Student: The target is a FeoA-like domain protein from Betaproteobacteria, of a family associated with ferrous iron transport. Its sequence is: MQRTHMTLDQASLNQPLIVRAVHAFKAPSEWVHWLEDIGFIAGEHAMILKRPLISGGALVVRIGLSTFALHPEEAACVEVTALI

The starting design is a 93-residue minibinder: GEEQRRRDVAIIAQAIRSSLAALQRAQRRRAAGSSPEGAERDLELAKALFKIFLQFVELFAEVGPVEEERRTVGRLIEETRASFEAFLEKMAQ

Predicted complex (target, then binder):
Amino acid sequence: MQRTHMTLDQASLNQPLIVRAVHAFKAPSEWVHWLEDIGFIAGEHAMILKRPLISGGALVVRIGLSTFALHPEEAACVEVTALI
Amino acid sequence: GEEQRRRDVAIIAQAIRSSLAALQRAQRRRAAGSSPEGAERDLELAKALFKIFLQFVELFAEVGPVEEERRTVGRLIEETRASFEAFLEKMAQ
């Protein structure tokens, strides 16, 4: 069985996901801290609810029981896998 | 379509409430006597949440809400904005 590894910004609309980790990559390290604080922690459920109407706009993401907007570069910090 | 607009408005309102709830958790941590490191983390969280909140305000305008939606969600928006501004002002000294 192969695991699918991707970042949150690459996921499909309404695709059920599990968070694996948050990585800064080229982003400021403080992004990791606040992303984790709002719920992006290993094992948590995530889903993209809405893609932006324009390129570069914010993604609407459900994380656990919460809903937030993330720019693609913020979402790119979140490593996820598909549930199936 | 009208159904999609209503769904989008509901999602936006929920997201604004999520941001407010996260801010309120930071407020409770601060009231409980957080460390200097905790205070800095709460400030950075509040800044990030405010940016997220402002993005939903912009998205709300984009989805073309009807008058009733503008009135009800607009009230939520203004109350939430006031909460963020008060917290950030207090933390800035």

How does it sit on the target?

Tutor: The structures and effects on binding here all come from computation rather than measurement. Two binder helices form the interface. On the first, Asp8 makes a salt bridge with target Lys50, Ile11 meets target Leu49, and Ala15 and Ser18 lie against the target strand around Thr67. On the second, Arg41 pairs with target Asp37, while Leu45, Ala48, Leu49, Ile52 and Phe56 cover a largely hydrophobic target surface including Trp34, Val60, Phe68 and Ala69. Binder Gln55 hydrogen-bonds to target His71. This design is the baseline until a mutant improves on it.

Student: What does A15Y+S19A+L45V do?

Tutor: Predicted binding is much weaker. In the baseline, binder Ala15 rests on target Thr67, Ser19 grazes target Phe68, and Leu45 covers target Trp34 and Asp37. Tyrosine may crowd the strand while valine shortens a useful contact, but the mutant has no reliable pose to confirm either.

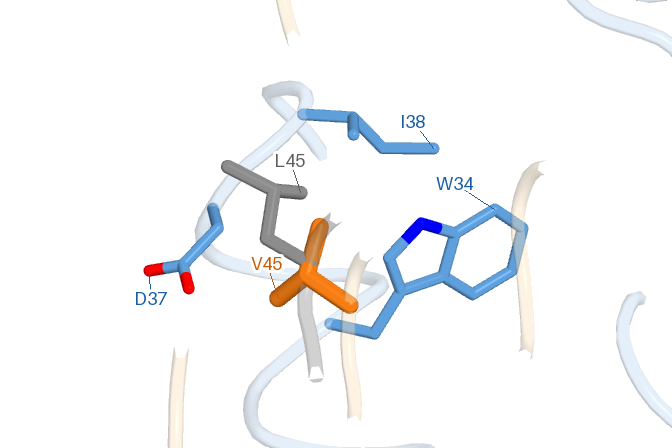
L45V beside target Trp34, Asp37 and Ile38, with the old side chain gray, the new one orange and target residues blue. Only one of the repeated predictions is pictured each time, with dashes for its possible hydrogen bonds; only those that persist from model to model count as bonds in the text.

Student: And Q14N+L49Y+Q55W?

Tutor: This gives far weaker predicted binding, with no dependable placement. Binder Gln14 only brushes the target, but Leu49 sits on target Phe68 and Gln55 bonds to target His71. Two bulky aromatics could disrupt those contacts.

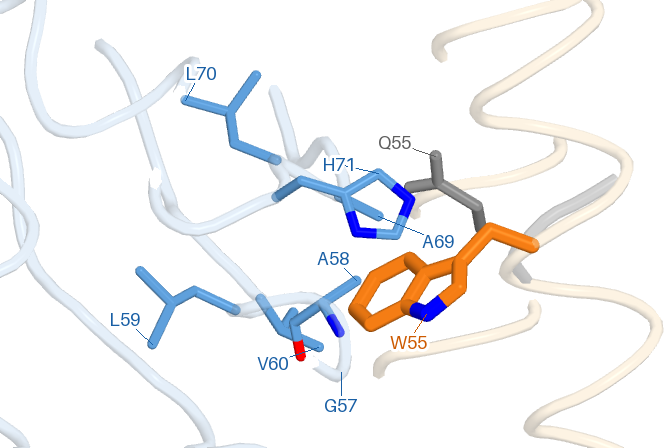
Q55W laid onto the baseline pose, near target Ala58, Ala69 and His71.

Student: What about A15Y+Q55W+E62L?

Tutor: Again, predicted binding is much weaker, and the pose is uncertain. Binder Glu62 hardly reaches target Leu53, so suspicion falls more on the large rings introduced beside target Thr67 and His71, though neither is tested alone.

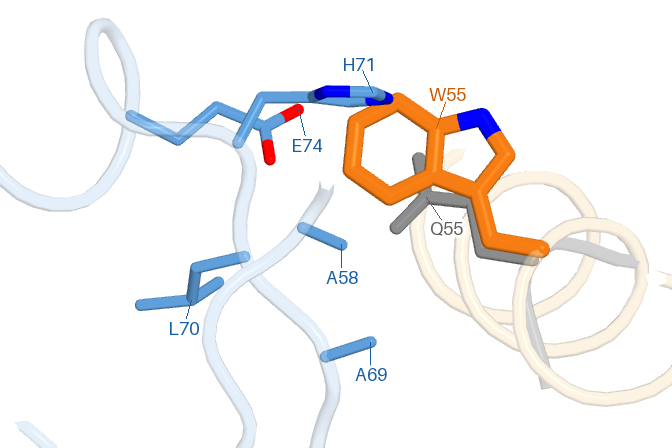
Q55W overlaid on the baseline pose, with target Leu70, His71 and Glu74.

Student: How does I11L+A15H fare?

Tutor: Its predicted binding is far weaker. Leucine reshapes the side chain that meets target Leu49, and histidine puts a ring where a methyl group meets target Thr67. Crowding is plausible, but there is no trustworthy complex to inspect.

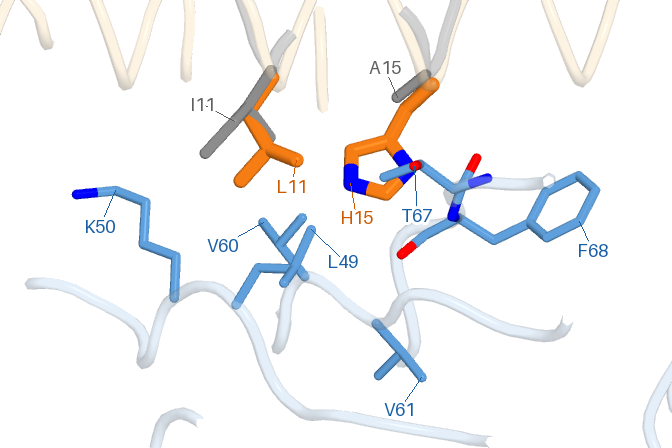
A15H and I11L placed on the baseline pose, near target Leu49, Val60 and Thr67.

Student: What happens with S18Y+R41H?

Tutor: Binding is predicted to be much weaker, with no settled pose. Binder Ser18 hydrogen-bonds to the backbone of target Thr67, and tyrosine's hydroxyl is probably too far out to substitute. Histidine, shorter than arginine and mostly neutral, is also unlikely to preserve the salt bridge to target Asp37.

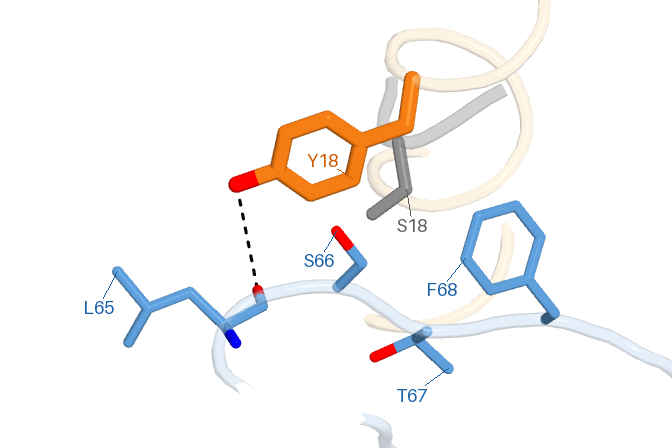
S18Y beside target Ser66, Thr67 and Phe68.

Student: And Q14I+S18T+L45F?

Tutor: Predicted binding is weaker. Threonine keeps the hydroxyl of binder Ser18 but adds a methyl close to the target strand. Isoleucine replaces a marginal polar contact, and phenylalanine needs more room by target Trp34. With the placement uncertain, the cause stays open.

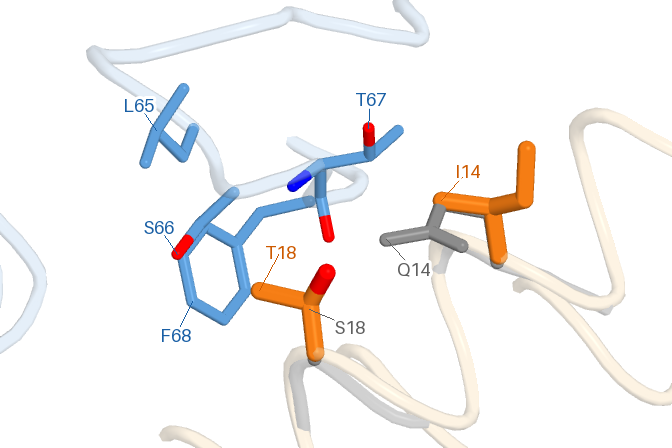
S18T and Q14I laid onto the baseline pose, along target Leu65 to Phe68.

Student: What does S19M do alone?

Tutor: It makes predicted binding much weaker and leaves no reliable pose. Binder Ser19 only skims target Phe68, so lost contact explains little. Perhaps there is no room for a long side chain.

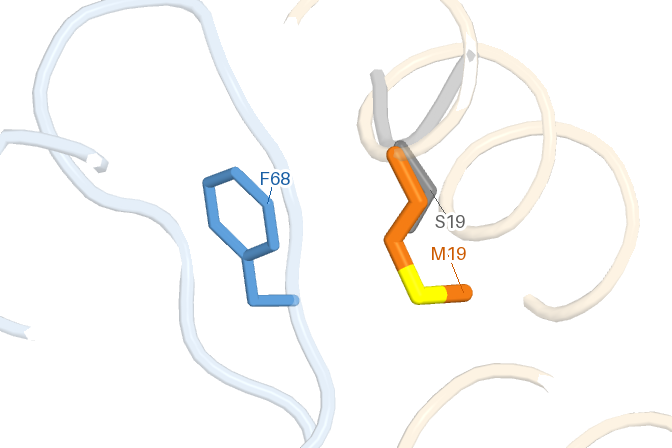
S19M next to target Phe68.

Student: And A15Q alone?

Tutor: Predicted binding is far weaker, and the binder cannot be placed with confidence. This isolates binder position 15. Alanine's methyl lies against target Thr67, and the likely reading is that the helix approaches too closely to accommodate a longer, polar glutamine.

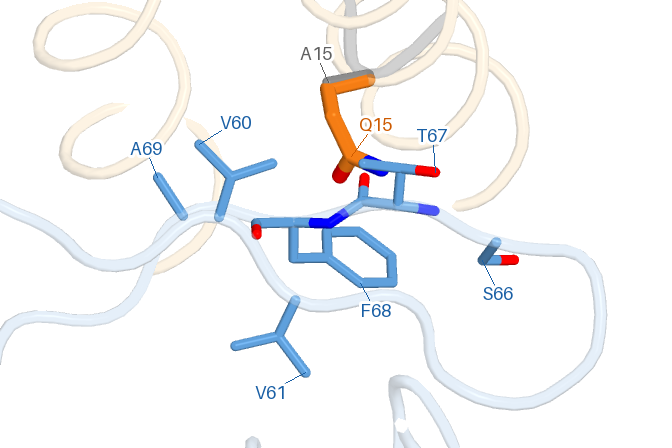
A15Q overlaid on the baseline pose, near target Val60, Thr67 and Phe68.

Student: How about I11M+L49W+L59Y?

Tutor: Much weaker binding is predicted, without a credible pose. Binder Ile11 and Leu49 contact target Leu49 and Phe68 respectively, while binder Leu59 brushes target Lys50 and Val60. The replacements remain largely hydrophobic, so shape or bulk is the likelier problem.

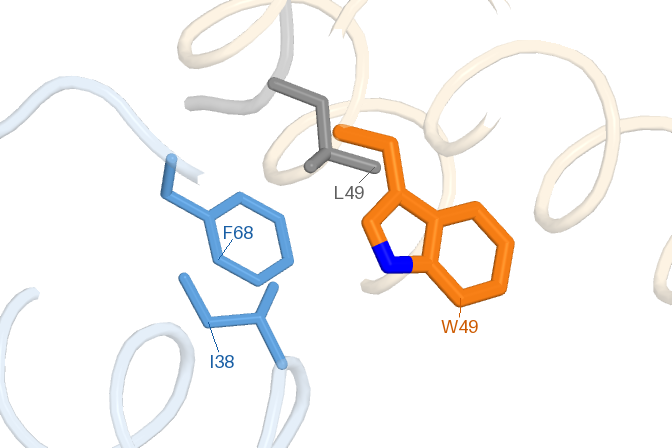
L49W beside target Ile38 and Phe68.

Student: What does E44V do?

Tutor: Predicted binding is much stronger, and this mutant becomes the baseline. Binder Glu44 has no steady partner, whereas Val44 rests against target Glu30. The change probably removes repulsion between two negative charges and adds a small nonpolar surface that can meet the carbon portion of the target glutamate.

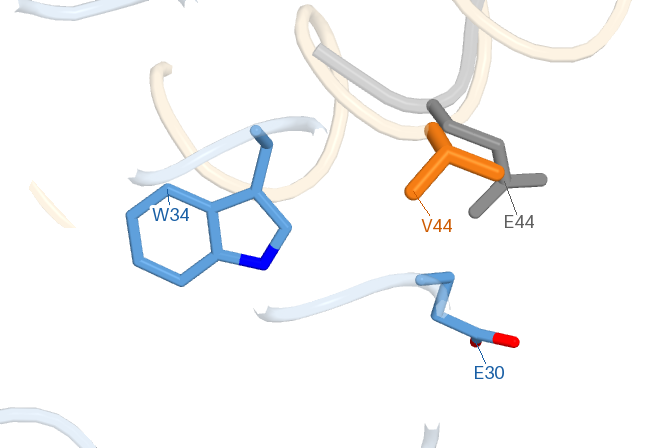
E44V with target Glu30 and Trp34.

Student: What follows from adding L45V+I52Y?

Tutor: Predicted binding becomes far weaker. Binder Val45 still touches target Trp34 and Asp37. Tyr52 loses isoleucine's contact with target Phe68 but hydrogen-bonds to target Glu74 and the backbone of target His71. Those bonds may not repay poorer hydrophobic packing, although the contacts do not clearly explain so large a drop.

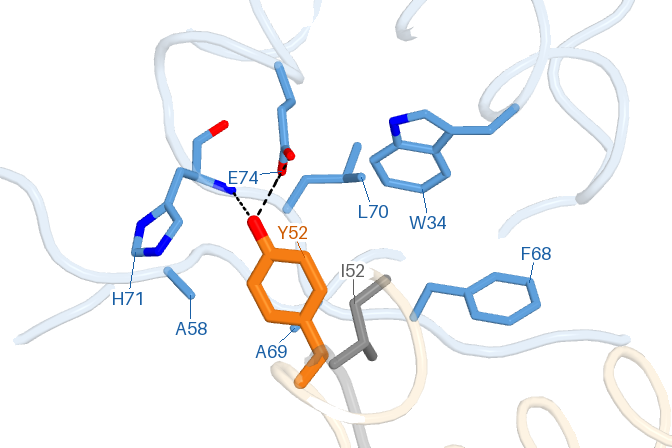
I52Y among target Trp34, Phe68, His71 and Glu74.

Student: And Q14L+A15V?

Tutor: Here predicted binding is weaker. Binder Leu14 gains contact with target Thr67, but Val15 only grazes the strand that alanine rests on. Farther away, binder Leu45 loses target Asp37 and Ile52 loses target Trp34. Other contacts form, suggesting that the binder shifts into a less favorable fit.

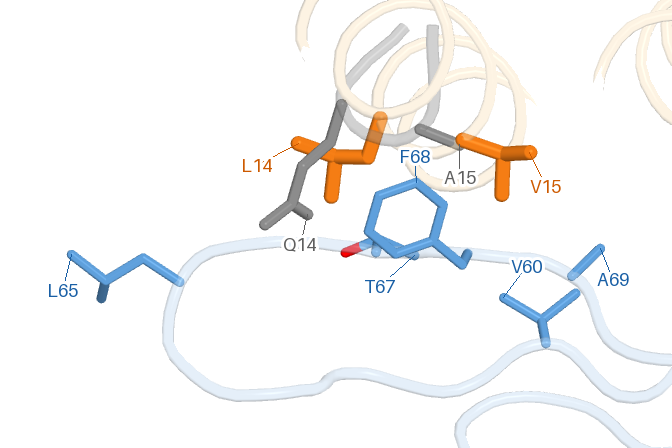
A15V and Q14L near target Val60, Leu65 and Thr67.

Student: What about R25I+Q55S+F56L?

Tutor: Predicted binding is stronger, so all three changes join the baseline. Binder Ile25 gives up arginine's hydrogen bond to the backbone of target Asp37. Ser55 keeps a bond to target His71 and also nestles against it. Leu56 retains target Ala69 but drops target Val60 and Phe68, which binder Ile11 and Ala15 now meet. Smaller side chains may let the helices settle better, but no single change can take the credit.

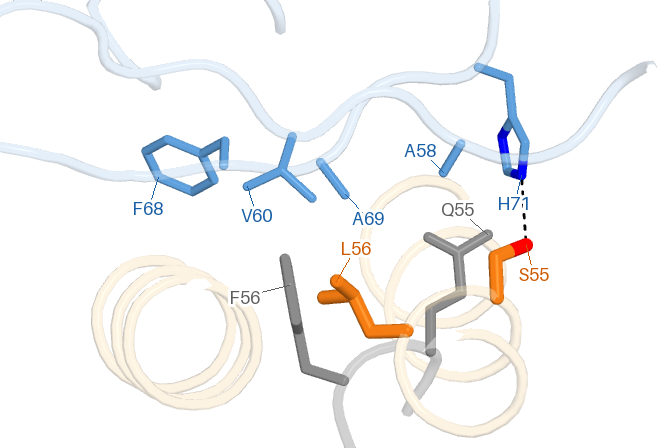
F56L and Q55S with target Val60, Phe68, Ala69 and His71.

Student: How does L59W fare?

Tutor: It leaves predicted binding much weaker. Binder Leu59 touches target Pro52, whereas tryptophan lies on target Lys50 and Val60. Meanwhile binder Ile11 loses target Leu49, Gln14 loses a hydrogen bond to target Thr67, and Ala15 loses target Phe68. The large ring appears to make room at the first helix's expense.

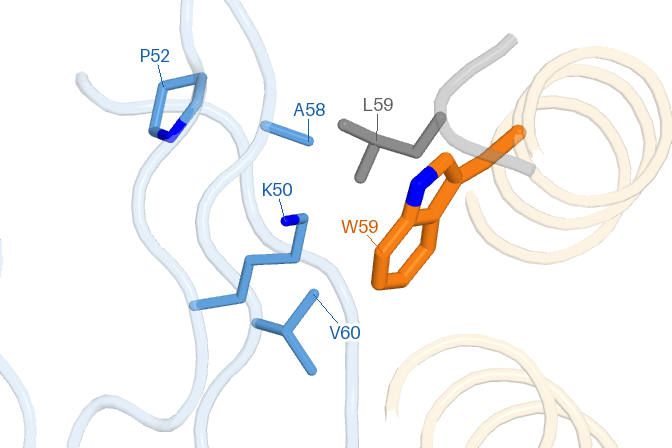
L59W beside target Lys50, Pro52 and Val60.

Student: And A15L+I52F?

Tutor: Far weaker binding is predicted, and the pose is unreliable. In the baseline, binder Ala15 fits against target Thr67 and Phe68, and Ile52 against target Trp34, Ala69 and Leu70. Enlarging both may overfill the middle of the interface.

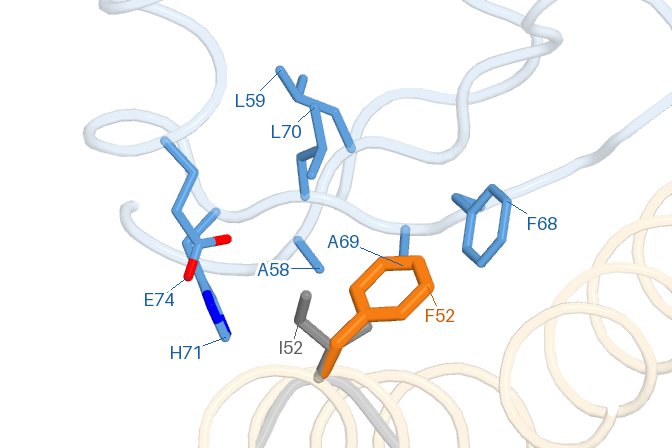
I52F laid onto the baseline pose, near target Phe68, Ala69 and Leu70.

Student: What does D8W+A15N do?

Tutor: Predicted binding is much weaker, with no convincing placement. Tryptophan cannot reproduce the salt bridge from binder Asp8 to target Lys50, and asparagine again enlarges binder position 15. Either could be responsible.

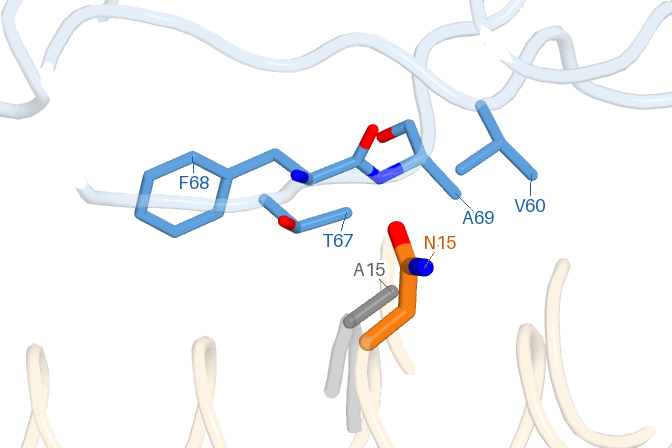
A15N near target Val60, Thr67 and Phe68.

Student: What about L56Q+L59A?

Tutor: This makes predicted binding much stronger, and both changes enter the baseline. Binder Gln56 keeps leucine's contact with target Ala69 and adds a hydrogen bond to its backbone. An amide suits a strand with an available backbone polar group. Ala59 gives up the contact with target Pro52, perhaps easing the approach. Binder Ser18 regains target Ser66 and Thr67, and Leu45 regains target Asp37, although the losses include binder Asp8's salt bridge and Gln14's hydrogen bond. The two changes' contributions cannot be separated here.

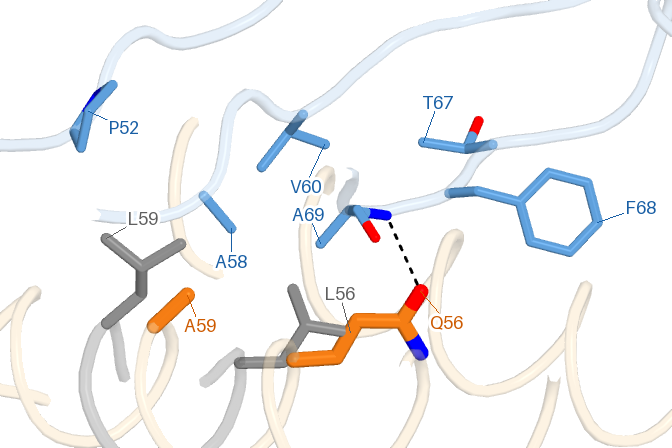
L56Q and L59A with target Pro52, Val60 and Ala69.

Student: And Q14S+V44K+E62M?

Tutor: Predicted binding is far weaker, and no pose is dependable. Serine shortens the binder side chain touching target Thr67, and methionine alters a marginal contact with target Leu53 and Ile54. Lysine might be expected to pair with target Glu30, but any such benefit fails to rescue this combination.

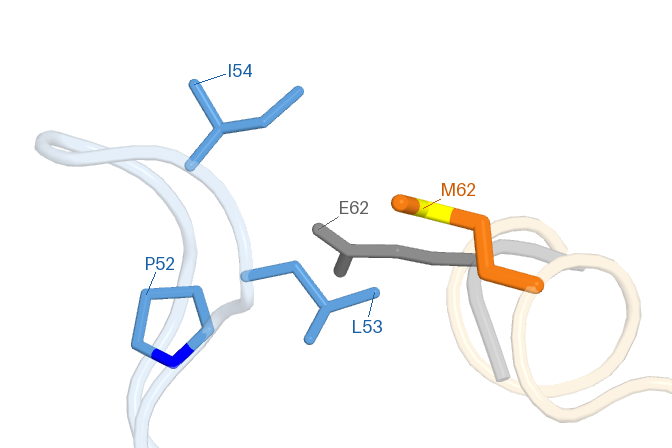
E62M near target Pro52, Leu53 and Ile54.

Student: What happens with S19A+Q56L?

Tutor: Binding is predicted to be weaker. Binder residue 19 just brushes target Phe68 either way. Leu56 still touches target Ala69 but cannot hydrogen-bond to its backbone, and binder Ala15 and Ser18 lose packing against target Thr67. That supports a role for the glutamine's bond, though S19A may contribute.

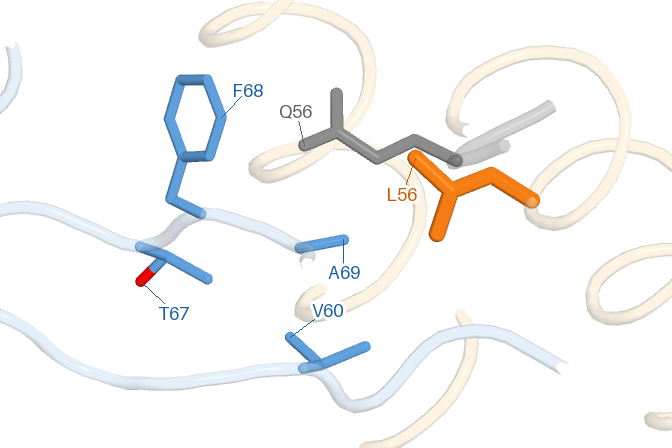
Q56L beside target Val60, Phe68 and Ala69.

Student: Which design is best overall?

Tutor: The one carrying R25I+E44V+Q55S+F56Q+L59A, with a confidently modelled interface and much stronger predicted binding than the start. Its sequence is: GEEQRRRDVAIIAQAIRSSLAALQIAQRRRAAGSSPEGAERDLVLAKALFKIFLSQVEAFAEVGPVEEERRTVGRLIEETRASFEAFLEKMAQ

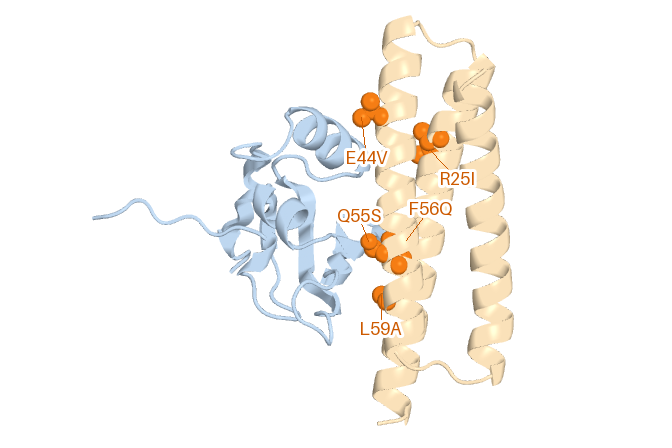
The final complex, with the target pale blue, the binder pale orange and side chains that differ from the start as orange spheres.

Student: So what does this target want from a binder?

Tutor: The predictions favor small side chains against the target strand around Thr67: alanine at binder position 15, and serine at 18 to bond with the backbone. They favor compact hydrophobic residues at binder positions 45, 48 and 52 over target Trp34, with Ile52 also reaching target Phe68. On the flanks, binder Ile11 covers target Leu49 and Val60, and Arg41 pairs with target Asp37.

The clearest single preference is valine over glutamate at binder position 44, facing target Glu30. Glutamine at binder position 56, bonding to the backbone of target Ala69, is favored together with alanine at 59.

The main thing to avoid is added bulk. Every mutant that enlarges binder Ala15 has weaker predicted binding, as do S19M, L59W and all the combinations that introduce an aromatic ring. The predictions favor a close fit of modest side chains, with hydrogen bonds to the target's backbone.